# Mutating a nanobody against an AraC family regulator

The target is an AraC family transcriptional regulator from Alteromonas sp. KUL49.

Target sequence: MGVTTILEKPVSDQILVSRLKHLLDVNHYSKMLEAARCNMNAKTPVKSYLNIPDFNNEKDLNFYLKFIAVLEKNYKDETFNRAQAADQMLISVRQLNRRLSDLFEYNFTEFLSRFRIDKAVKALEKGGAIMDLSLDVGFGTPTYFSTTFKRVTGLPPKKFQEAFFGSQSSQKKA

Starting nanobody, numbered sequentially along its chain: QVQLVESGGGLVQVGGSLRLSCVVSGSVSRLYNIGWYRQAPGKRREMVADIFFFGFNVYAGSVKGRFTISRDNAKKTSYLQMNNVKPEDTGVYYCRLRGKGDYWGQGTQVTVSS

Computed backbone of the complex, before any changes:
């Protein structure tokens, strides 16, 4: 019973093209899953290497991976909401709320906000411009983005960029 | 409640290595930001490294390539591996947990001798 149950039907050319457009995000989590399975046979714990949360059972892990995949697909859409997430998870809104409450400290809105901020931080690391970032990661207004960014990261976006990425040479290379 | 305890600080020679640990106790989410900050004498506390909720690491430019942050969720512990240390790395190192609350450790002193 692997994680391959997500893909139950043959892949058409149109589906393949669509998946290639999102491949980095989905492929990233597929590679994390493969590394997790391989490293279970290695001495290094997969959780430490990939920063995957420690779940009590496979059902909770599968819920997490599916939920992250739904967020990866939708986070840029500022209108994305709890009902749409539940629909894509193939569960009721009530079940989604219960699972999030049981597994995480955050409700859906806060979880999504923190996911978007993580994406914004990654974009800043790659040299992305702050001016367009709020829209690029799915926040509705620059003000809400800046407030949420400071709350999550501890610094306003400009100061965060200076503190971690604003040295003379770091913006050009890793 | 939630408590953070740093360890592993001390004297280290320029170019050497040191590993800091931060043990988190109490009721803590499995998904949390944990980071390391430092404060040199007479300076503001600055961010050094952070692990974000979804597993990626961020480093200050001054330590990138030399320091490595990691997290073991089962042990509720964060590590800061400090390699090729420089005199400017001297200071008190604090771990910080950002979740529903905002928690700091008491700090551990790192002194880089030439």
């Amino acid at each position: 019973m692997g994680v391959t149950t997500i893909l139950e039907k043959p892949v058409s050319d149109q589906i393949l093209v669509s998946r290639l457009k999102h491949l980095l995000d989905v492929n990233h989590y597929s590679k994390m899953l493969e590394a997790a399975r391989c490293n279970m046979n290695a001495k290094t714990p997969v959780k430490s290497y990939l920063n995957i949360p420690d779940f009590n059972n496979e059902k909770d892990l599968n819920f997490y991976l599916k939920f992250i995949a739904v967020l990866e697909k939708n986070y840029k859409d500022e209108t994305f909401n709890r009902a749409q997430a539940a629909d894509q998870m193939l569960i009721s809104v009530r079940q989604l709320n219960r699972r999030l409450s049981d597994l995480f400290e955050y409700n859906f809105t806060e979880f999504l906000s923190r996911f978007r901020i993580d994406k914004a931080v990654k974009a800043l690391e790659k040299g992305g411009a702050i001016m367009d970032l709020s829209l690029d990661v799915g926040f509705g207004t620059p003000t809400y983005f800046s407030t949420t960014f400071k709350r999550v990261t501890g610094l306003p976006p400009k100061k965060f960029q200076e503190a971690f990425f604003g040295s003379q040479s770091s913006q050009k290379k890793a | 409640q939630v408590q953070l305890v740093e360890s592993g600080g001390g004297l280290v020679q320029v170019g050497g290595s040191l590993r800091l640990s931060c043990v988190v106790s109490g009721s803590v989410s499995r998904l949390y930001n944990i980071g390391w900050y430092r404060q040199a004498p007479g300076k503001r506390r600055e961010m050094v490294a952070d692990i974000f909720f979804f597993g990626f690491n961020v480093y200050a430019g001054s330590v990138k390539g030399r320091f490595t942050i990691s997290r073991d969720n089962a042990k509720k512990t964060s590590y800061l591996q400090m390699n090729n240390v420089k005199p400017e790395d001297t200071g008190v190192y604090y771990c910080r947990l950002r979740g529903k609350g905002d928690y700091w450790g008491q700090g551990t002193q790192v002194t880089v001798s030439s």

All structures here are computer models, and the effects on binding are predicted from them, not measured.

## The CDR3 edge and the CDR2 loop

Variant 1 changes the binder's glycine 99 to serine. This CDR3 glycine only grazes target Tyr106 and Arg114. Is it true that the mutation would leave predicted binding unaffected?

Result: No, predicted binding drops, so the starting design remains the parent. Ser99 makes no lasting contact, and binder Leu31 loses its packing against target Pro53, Phe104 and Phe111. The added side chain may nudge the neighbouring loops out of place.

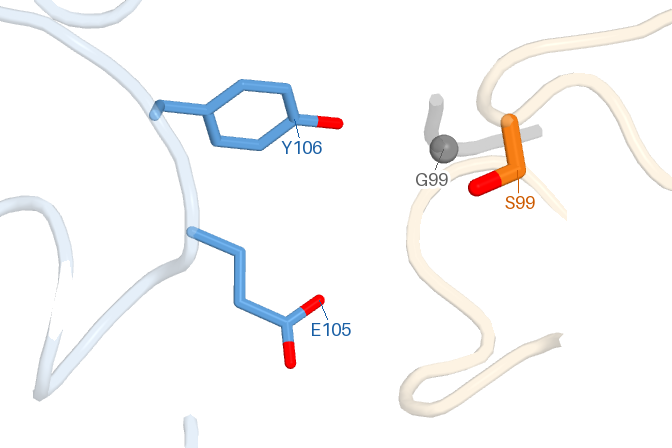
Glycine 99 to serine near target Glu105 and Tyr106, with the old residue gray, the new one orange and the target's residues blue. In every panel, a dashed line is a polar contact in that particular model; the description keeps to bonds found in a majority of the models.

Variant 2 combines glycine 55 to glutamate, phenylalanine 56 to alanine and lysine 100 to leucine. In the parent, the Gly55 backbone hydrogen-bonds to target Asn51, Phe56 rests on target Asp118, Val121 and Lys122, and Lys100 bonds to the backbone of target Glu105. True or false: these mutations weaken predicted binding?

Result: True, it is predicted to be far weaker. The variant cannot be placed reliably on the target, and this comparison alone cannot say which mutation is responsible.

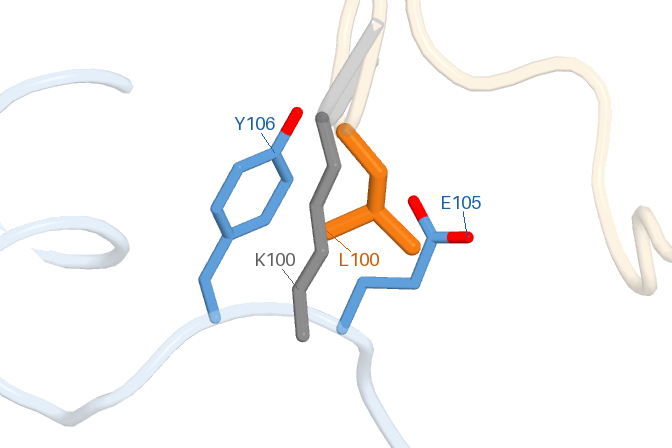
Lysine 100 to leucine near target Glu105 and Tyr106, with the variant overlaid on the parent's pose.

Variant 3 tests glycine 55 to glutamate alone, at the residue whose backbone bonds to target Asn51. Does it lose predicted affinity?

Result: Yes, much of the predicted affinity is lost, and again no dependable complex emerges. In this parent, the loop may need glycine's flexibility or lack room for a charged side chain.

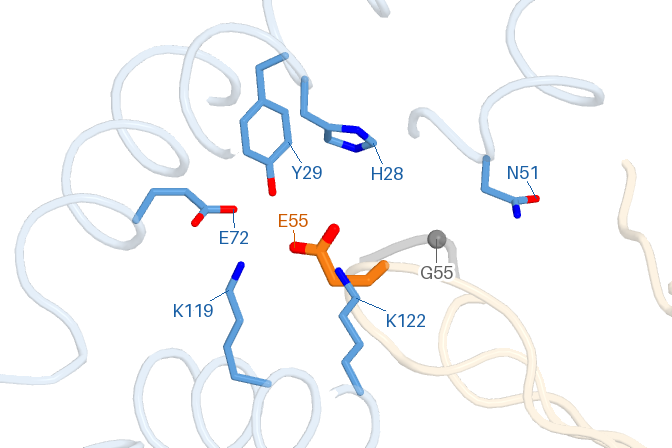
Glycine 55 to glutamate, overlaid on the parent's pose, with target Asn51, Glu72, Lys119 and Lys122.

Variant 4 isolates lysine 100 to leucine. The lysine lies against target Glu105 and hydrogen-bonds to its backbone. Is the variant expected to bind better or worse than the parent?

Result: Worse, by prediction. Leu100 leans on target Tyr106, but its side chain cannot donate a hydrogen bond, and binder Leu31 again loses much of its packing. A positive, polar tip probably suits the neighbourhood of acidic Glu105 better.

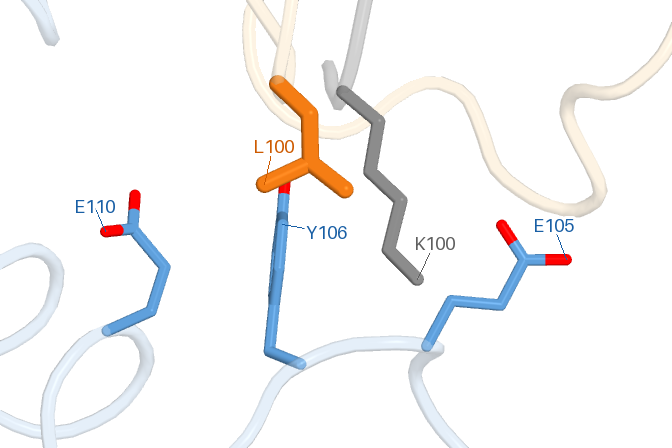
Lysine 100 to leucine beside target Glu105, Tyr106 and Glu110.

Variant 5 changes phenylalanine 54 to tyrosine, phenylalanine 56 to isoleucine and arginine 98 to lysine. Phe54 sits in a pocket formed by target Ile68, Phe111, Arg114, Phe115 and Asp118. Phe56 covers target Asp118, Val121 and Lys122, while Arg98 meets target Val152 and Thr153. Would these conservative mutations leave predicted binding unaffected?

Result: No, predicted binding falls sharply. Without a trustworthy model of the complex, contacts cannot explain the loss or assign it to one mutation.

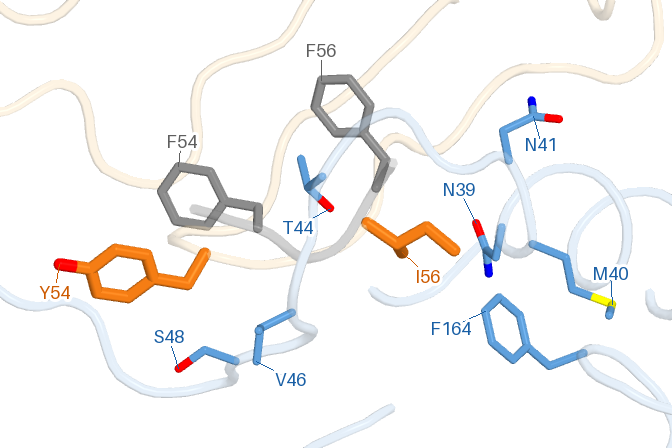
Phenylalanine 54 to tyrosine and phenylalanine 56 to isoleucine, with target residues including Met40, Val46 and Phe164.

Variant 6 changes asparagine 57 to isoleucine, at a CDR2 position that only brushes target Asn51. True or false: the nanobody is predicted to become a weaker binder?

Result: False, it is predicted to bind far more strongly and becomes the parent. Ile57 still hardly reaches Asn51. The new contacts appear in CDR1, where binder Arg30 settles against target Pro53 and Phe104 and bonds to the backbone of target Leu103. The effect seems indirect: isoleucine favors an extended backbone and may steady the nanobody's binding surface.

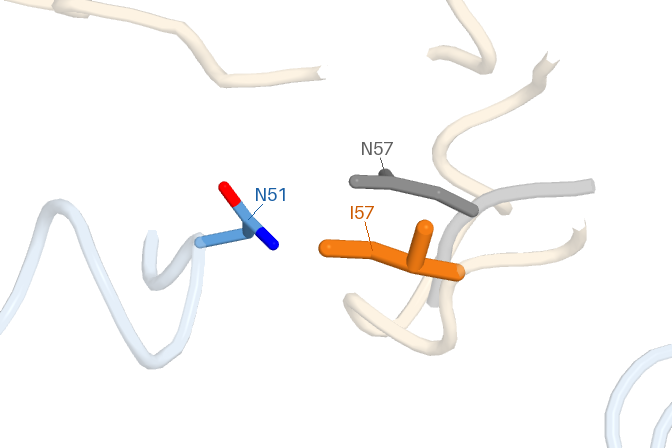
Asparagine 57 to isoleucine near target Asn51.

Variant 7 adds glycine 55 to glutamate, phenylalanine 56 to alanine and glycine 99 to serine. In the Ile57 parent, the backbones of Gly55 and Gly99 bond to target Asn51 and Arg114 respectively, and Phe56 touches target Val121 and Lys122. Does this variant lose predicted affinity?

Result: No, it gains predicted affinity, and all three mutations carry forward. Glu55 forms a salt bridge with target Lys119, although it lies near the like charges of target Glu72 and Asp118. Ala56 still touches Val121 and Lys122, the backbones of Glu55 and Ala56 bond to Asp118, and Ser99 keeps the bond to Arg114.

Glu55 and Ser99 each hurt the starting design, so context matters. Perhaps Ile57, together with the smaller residue at 56, lets the loop settle differently against the target helix.

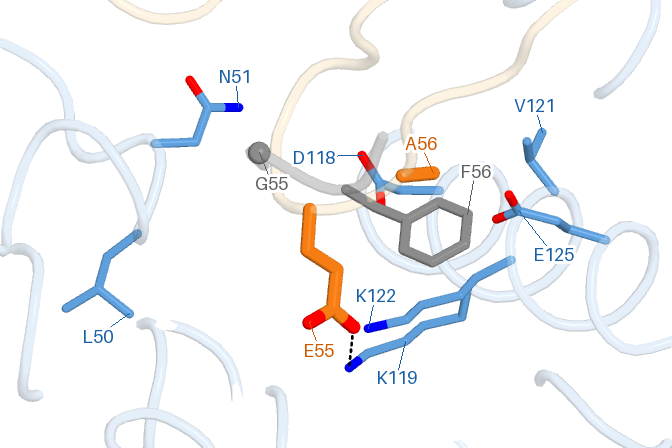
Glycine 55 to glutamate and phenylalanine 56 to alanine, with target Asp118, Lys119, Val121 and Lys122.

Variant 8 tries lysine 100 to leucine in this new parent, where the lysine lies along target Glu105 and Tyr106. Is predicted binding better or worse?

Result: Far worse, by prediction, with no credible binding arrangement. Leucine is unfavorable in both backgrounds, which supports the idea that this edge prefers lysine's charge and reach.

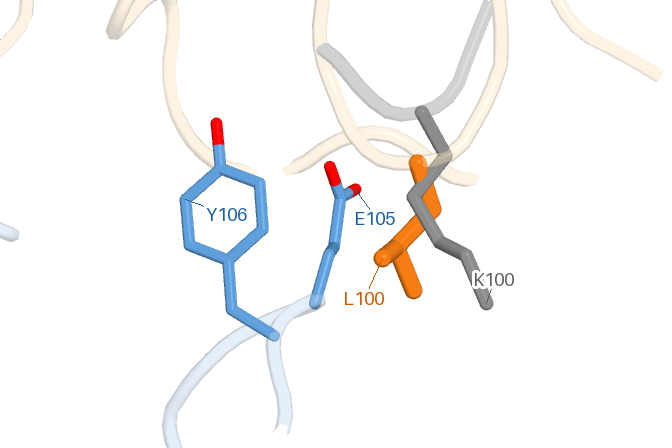
Lysine 100 to leucine with target Glu105 and Tyr106.

## The aromatic pocket and its surroundings

Variant 9 changes asparagine 33 to aspartate, phenylalanine 53 to methionine and glutamate 55 to tyrosine. Asn33 has no stable target contact, Phe53 rests on target Arg114 and Val152, and Glu55 pairs with target Lys119. Is it true that computed binding would stay the same?

Result: No, computed binding rises, and this variant becomes the parent. Tyr55 packs against target Tyr49, Leu50, Glu72, Phe115 and Lys119, and hydrogen-bonds to Glu72. Met53 lies on target Tyr106 and Arg114 while its backbone bonds to target Asn51, and Asp33 only skims target Val152. Replacing a repelled charge with a neutral ring that can donate a hydrogen bond plausibly helps, though no variant isolates that step.

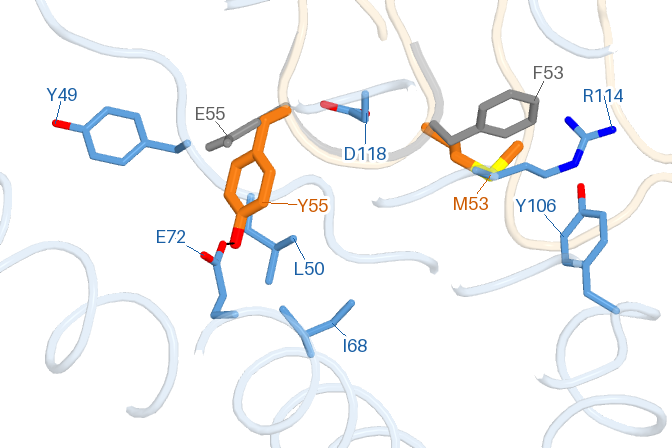
Glutamate 55 to tyrosine and phenylalanine 53 to methionine, with target Tyr49, Leu50, Glu72, Tyr106 and Arg114.

Variant 10 changes only phenylalanine 54 to tyrosine. Phe54 occupies the pocket lined by target Ile68, Phe111 and Phe115, and bonds backbone to backbone with target Asn51. True or false: the added hydroxyl weakens predicted binding?

Result: True, predicted binding is much weaker. Tyr54 stays in the pocket and gains a backbone bond to target Lys122, but loses the one to Asn51. Binder Tyr55 also loses its hold on target Tyr49 and Glu72. The largely nonpolar pocket probably accepts a hydroxyl only by displacing the loop.

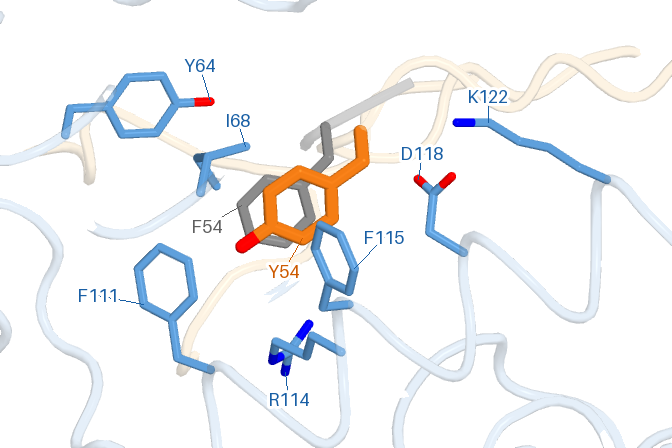
Phenylalanine 54 to tyrosine among target Ile68, Phe111, Arg114, Phe115 and Asp118.

Variant 11 changes arginine 98 to lysine. The arginine bonds to the backbone of target Val152 and touches target Thr153. Does the variant lose modelled affinity?

Result: No, modelled affinity is about the same, and the parent is kept. Lys98 gives up the Thr153 contact but preserves the hydrogen bond, suggesting that either long, positive donor can serve.

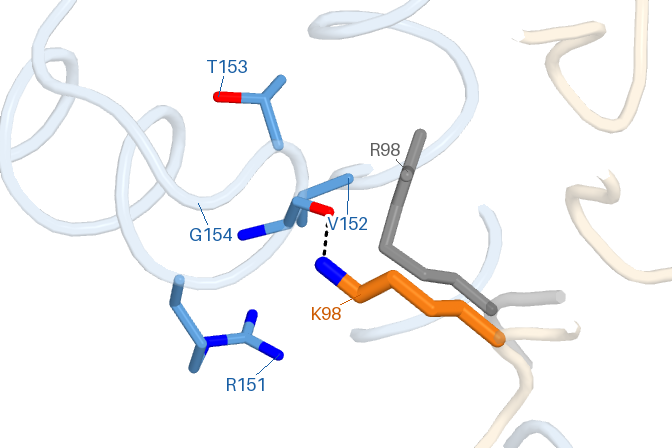
Arginine 98 to lysine near target Val152 and Thr153.

Variant 12 combines phenylalanine 52 to tyrosine, tyrosine 55 to serine and serine 99 to aspartate. Phe52 contacts target Val121, Thr153 and Phe160, Tyr55 fills the space by target Tyr49, Glu72 and Phe115, and the Ser99 backbone bonds to target Arg114. Should we expect better or worse binding?

Result: Worse binding is predicted. Tyr52 keeps only Thr153. Ser55 touches target Leu50 and bonds to the Tyr49 backbone but loses most of the ring's contacts, and Asp99 drops the Arg114 bond. Binder Asp33 gains a salt bridge to Arg114, while binder Lys64 loses one to target Glu125. Reduced packing is a likely cause, though the mutations cannot be separated.

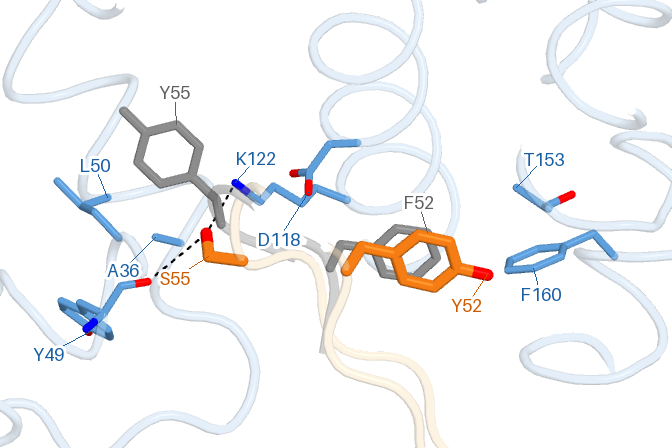
Tyrosine 55 to serine and phenylalanine 52 to tyrosine, with target Tyr49, Leu50, Thr153 and Phe160.

Variant 13 changes phenylalanine 54 to valine, alanine 56 to methionine and tyrosine 59 to tryptophan. Phe54 fills the pocket, Ala56 sits against target Val121 and Lys122, and Tyr59 makes glancing contact with target Phe164. Is it true that predicted binding would be unaffected?

Result: No, predicted binding drops steeply, and the nanobody shifts on the target. Val54 retains only its backbone bond to target Asp118, and neither Met56 nor Trp59 finds a steady partner. Valine is probably too short for the pocket, but the two enlarged residues may also contribute.

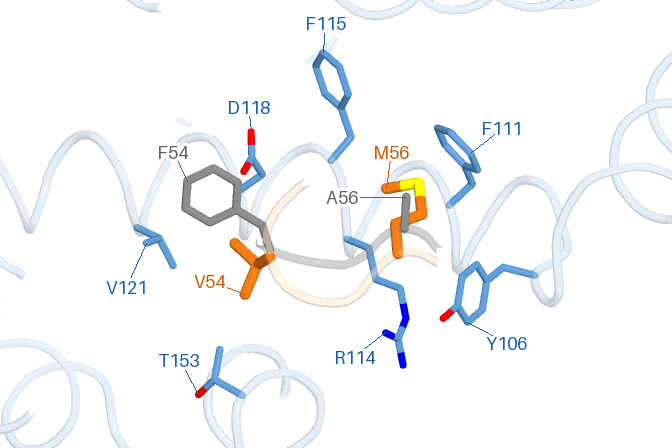
Phenylalanine 54 to valine and alanine 56 to methionine, with the parent overlaid on the variant's pose near target Phe111, Phe115, Asp118 and Val121.

## The CDR1 patch and the flanks of CDR2

Variant 14 changes arginine 30 to lysine. Arg30 lies across target Pro53, Phe55 and Phe104 and bonds to the backbone of target Leu103. True or false: the mutation makes predicted binding weaker?

Result: False, predicted binding barely shifts, and the parent keeps arginine. Lys30 covers the same residues and bonds to the backbone of target Asp54 instead. A long hydrocarbon stem ending in a donor appears sufficient.

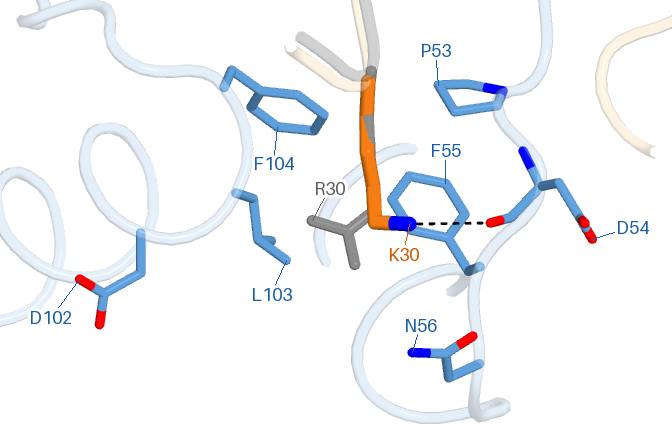
Arginine 30 to lysine with target Pro53, Asp54, Phe55, Leu103 and Phe104.

Variant 15 changes tyrosine 55 to glutamine, valine 58 to asparagine and arginine 98 to glycine. Tyr55 packs around target Tyr49, Glu72 and Phe115, Val58 touches target Phe164 and Phe165, and Arg98 bonds to the backbone of target Val152. Does this variant lose predicted affinity?

Result: Yes, the predicted loss is large, and no reliable complex is found. The mutations remove a ring, make a nonpolar contact polar and delete a donor side chain, any of which could matter.

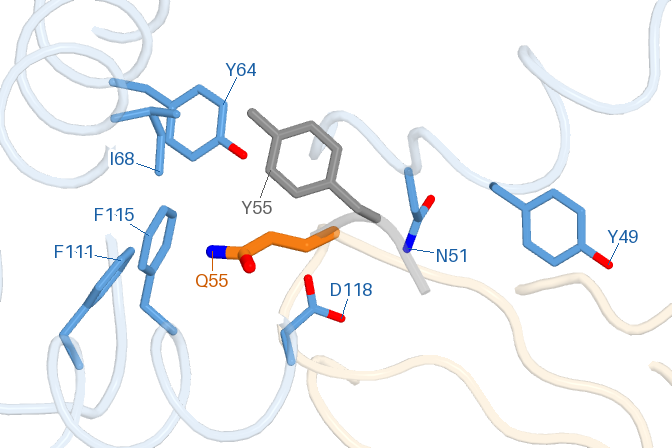
Tyrosine 55 to glutamine with target Tyr49, Asn51, Ile68, Phe115 and Asp118.

Variant 16 changes aspartate 50 to leucine, tyrosine 55 to tryptophan and serine 99 to arginine. Binder Asp50 has no steady target contact, Tyr55 packs against and bonds to target Glu72, and the Ser99 backbone bonds to target Arg114. Is predicted binding better or worse than the parent's?

Result: Neither, predicted binding looks about equal, and the parent stays. Binder Leu50 reaches target Phe160 and Phe164. Trp55 packs more widely but lacks the Glu72 hydrogen bond, and Arg99 forms a salt bridge with target Glu105 along with nearby hydrogen bonds. Losses, including the salt bridge from binder Lys64 to target Glu125, may offset these gains.

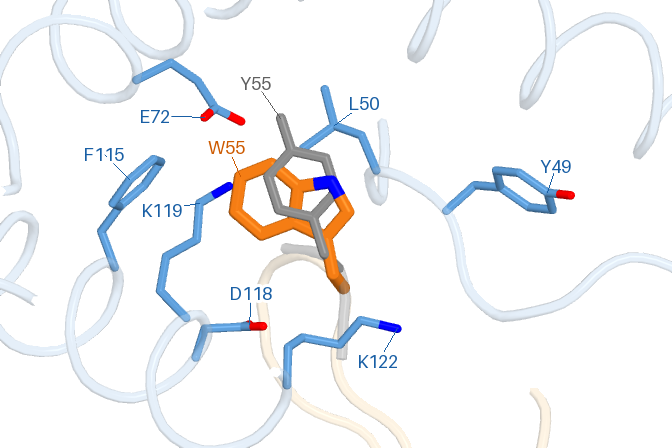
Tyrosine 55 to tryptophan among target Tyr49, Leu50, Glu72, Phe115 and Lys119.

## The whole interface

The best design is variant 9, predicted to bind far better than the start. It carries Asp33, Met53, Tyr55, Ala56, Ile57 and Ser99.

Final sequence: QVQLVESGGGLVQVGGSLRLSCVVSGSVSRLYDIGWYRQAPGKRREMVADIFMFYAIVYAGSVKGRFTISRDNAKKTSYLQMNNVKPEDTGVYYCRLRSKGDYWGQGTQVTVSS

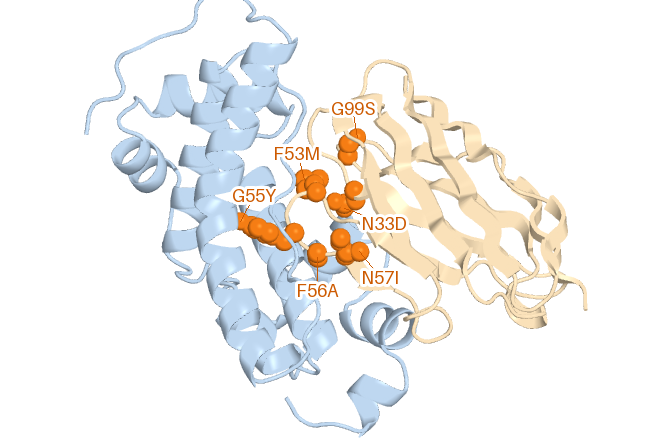
The final complex, with the target pale blue, the binder pale orange and the side chains that differ from the start as orange spheres.

The predictions favor an interface centred on the binder's CDR2. Phenylalanine at 54 fills the pocket by target Ile68, Phe111 and Phe115, a large aromatic residue at 55 packs beside target Glu72, and the backbone from 54 to 56 bonds to target Asp118. Isoleucine at 57 gives the clearest single gain despite making little contact, while Met53 and Ala56 are supported only in combination with other mutations.

Around that centre, the favored design keeps nonpolar binder residues at 31, 52 and 58 against the target's aromatic patches. Arginine or lysine serves at 30 and 98, and lysine is preferred at 100.

The predictions argue against tyrosine at 54 and leucine at 100. Less directly, they disfavor shrinking Phe54 or trading the ring at 55 for a smaller polar side chain. Glutamate at 55 and serine at 99 hurt the starting design yet appear in an improved combination, so a mutation is best judged in the parent that will carry it.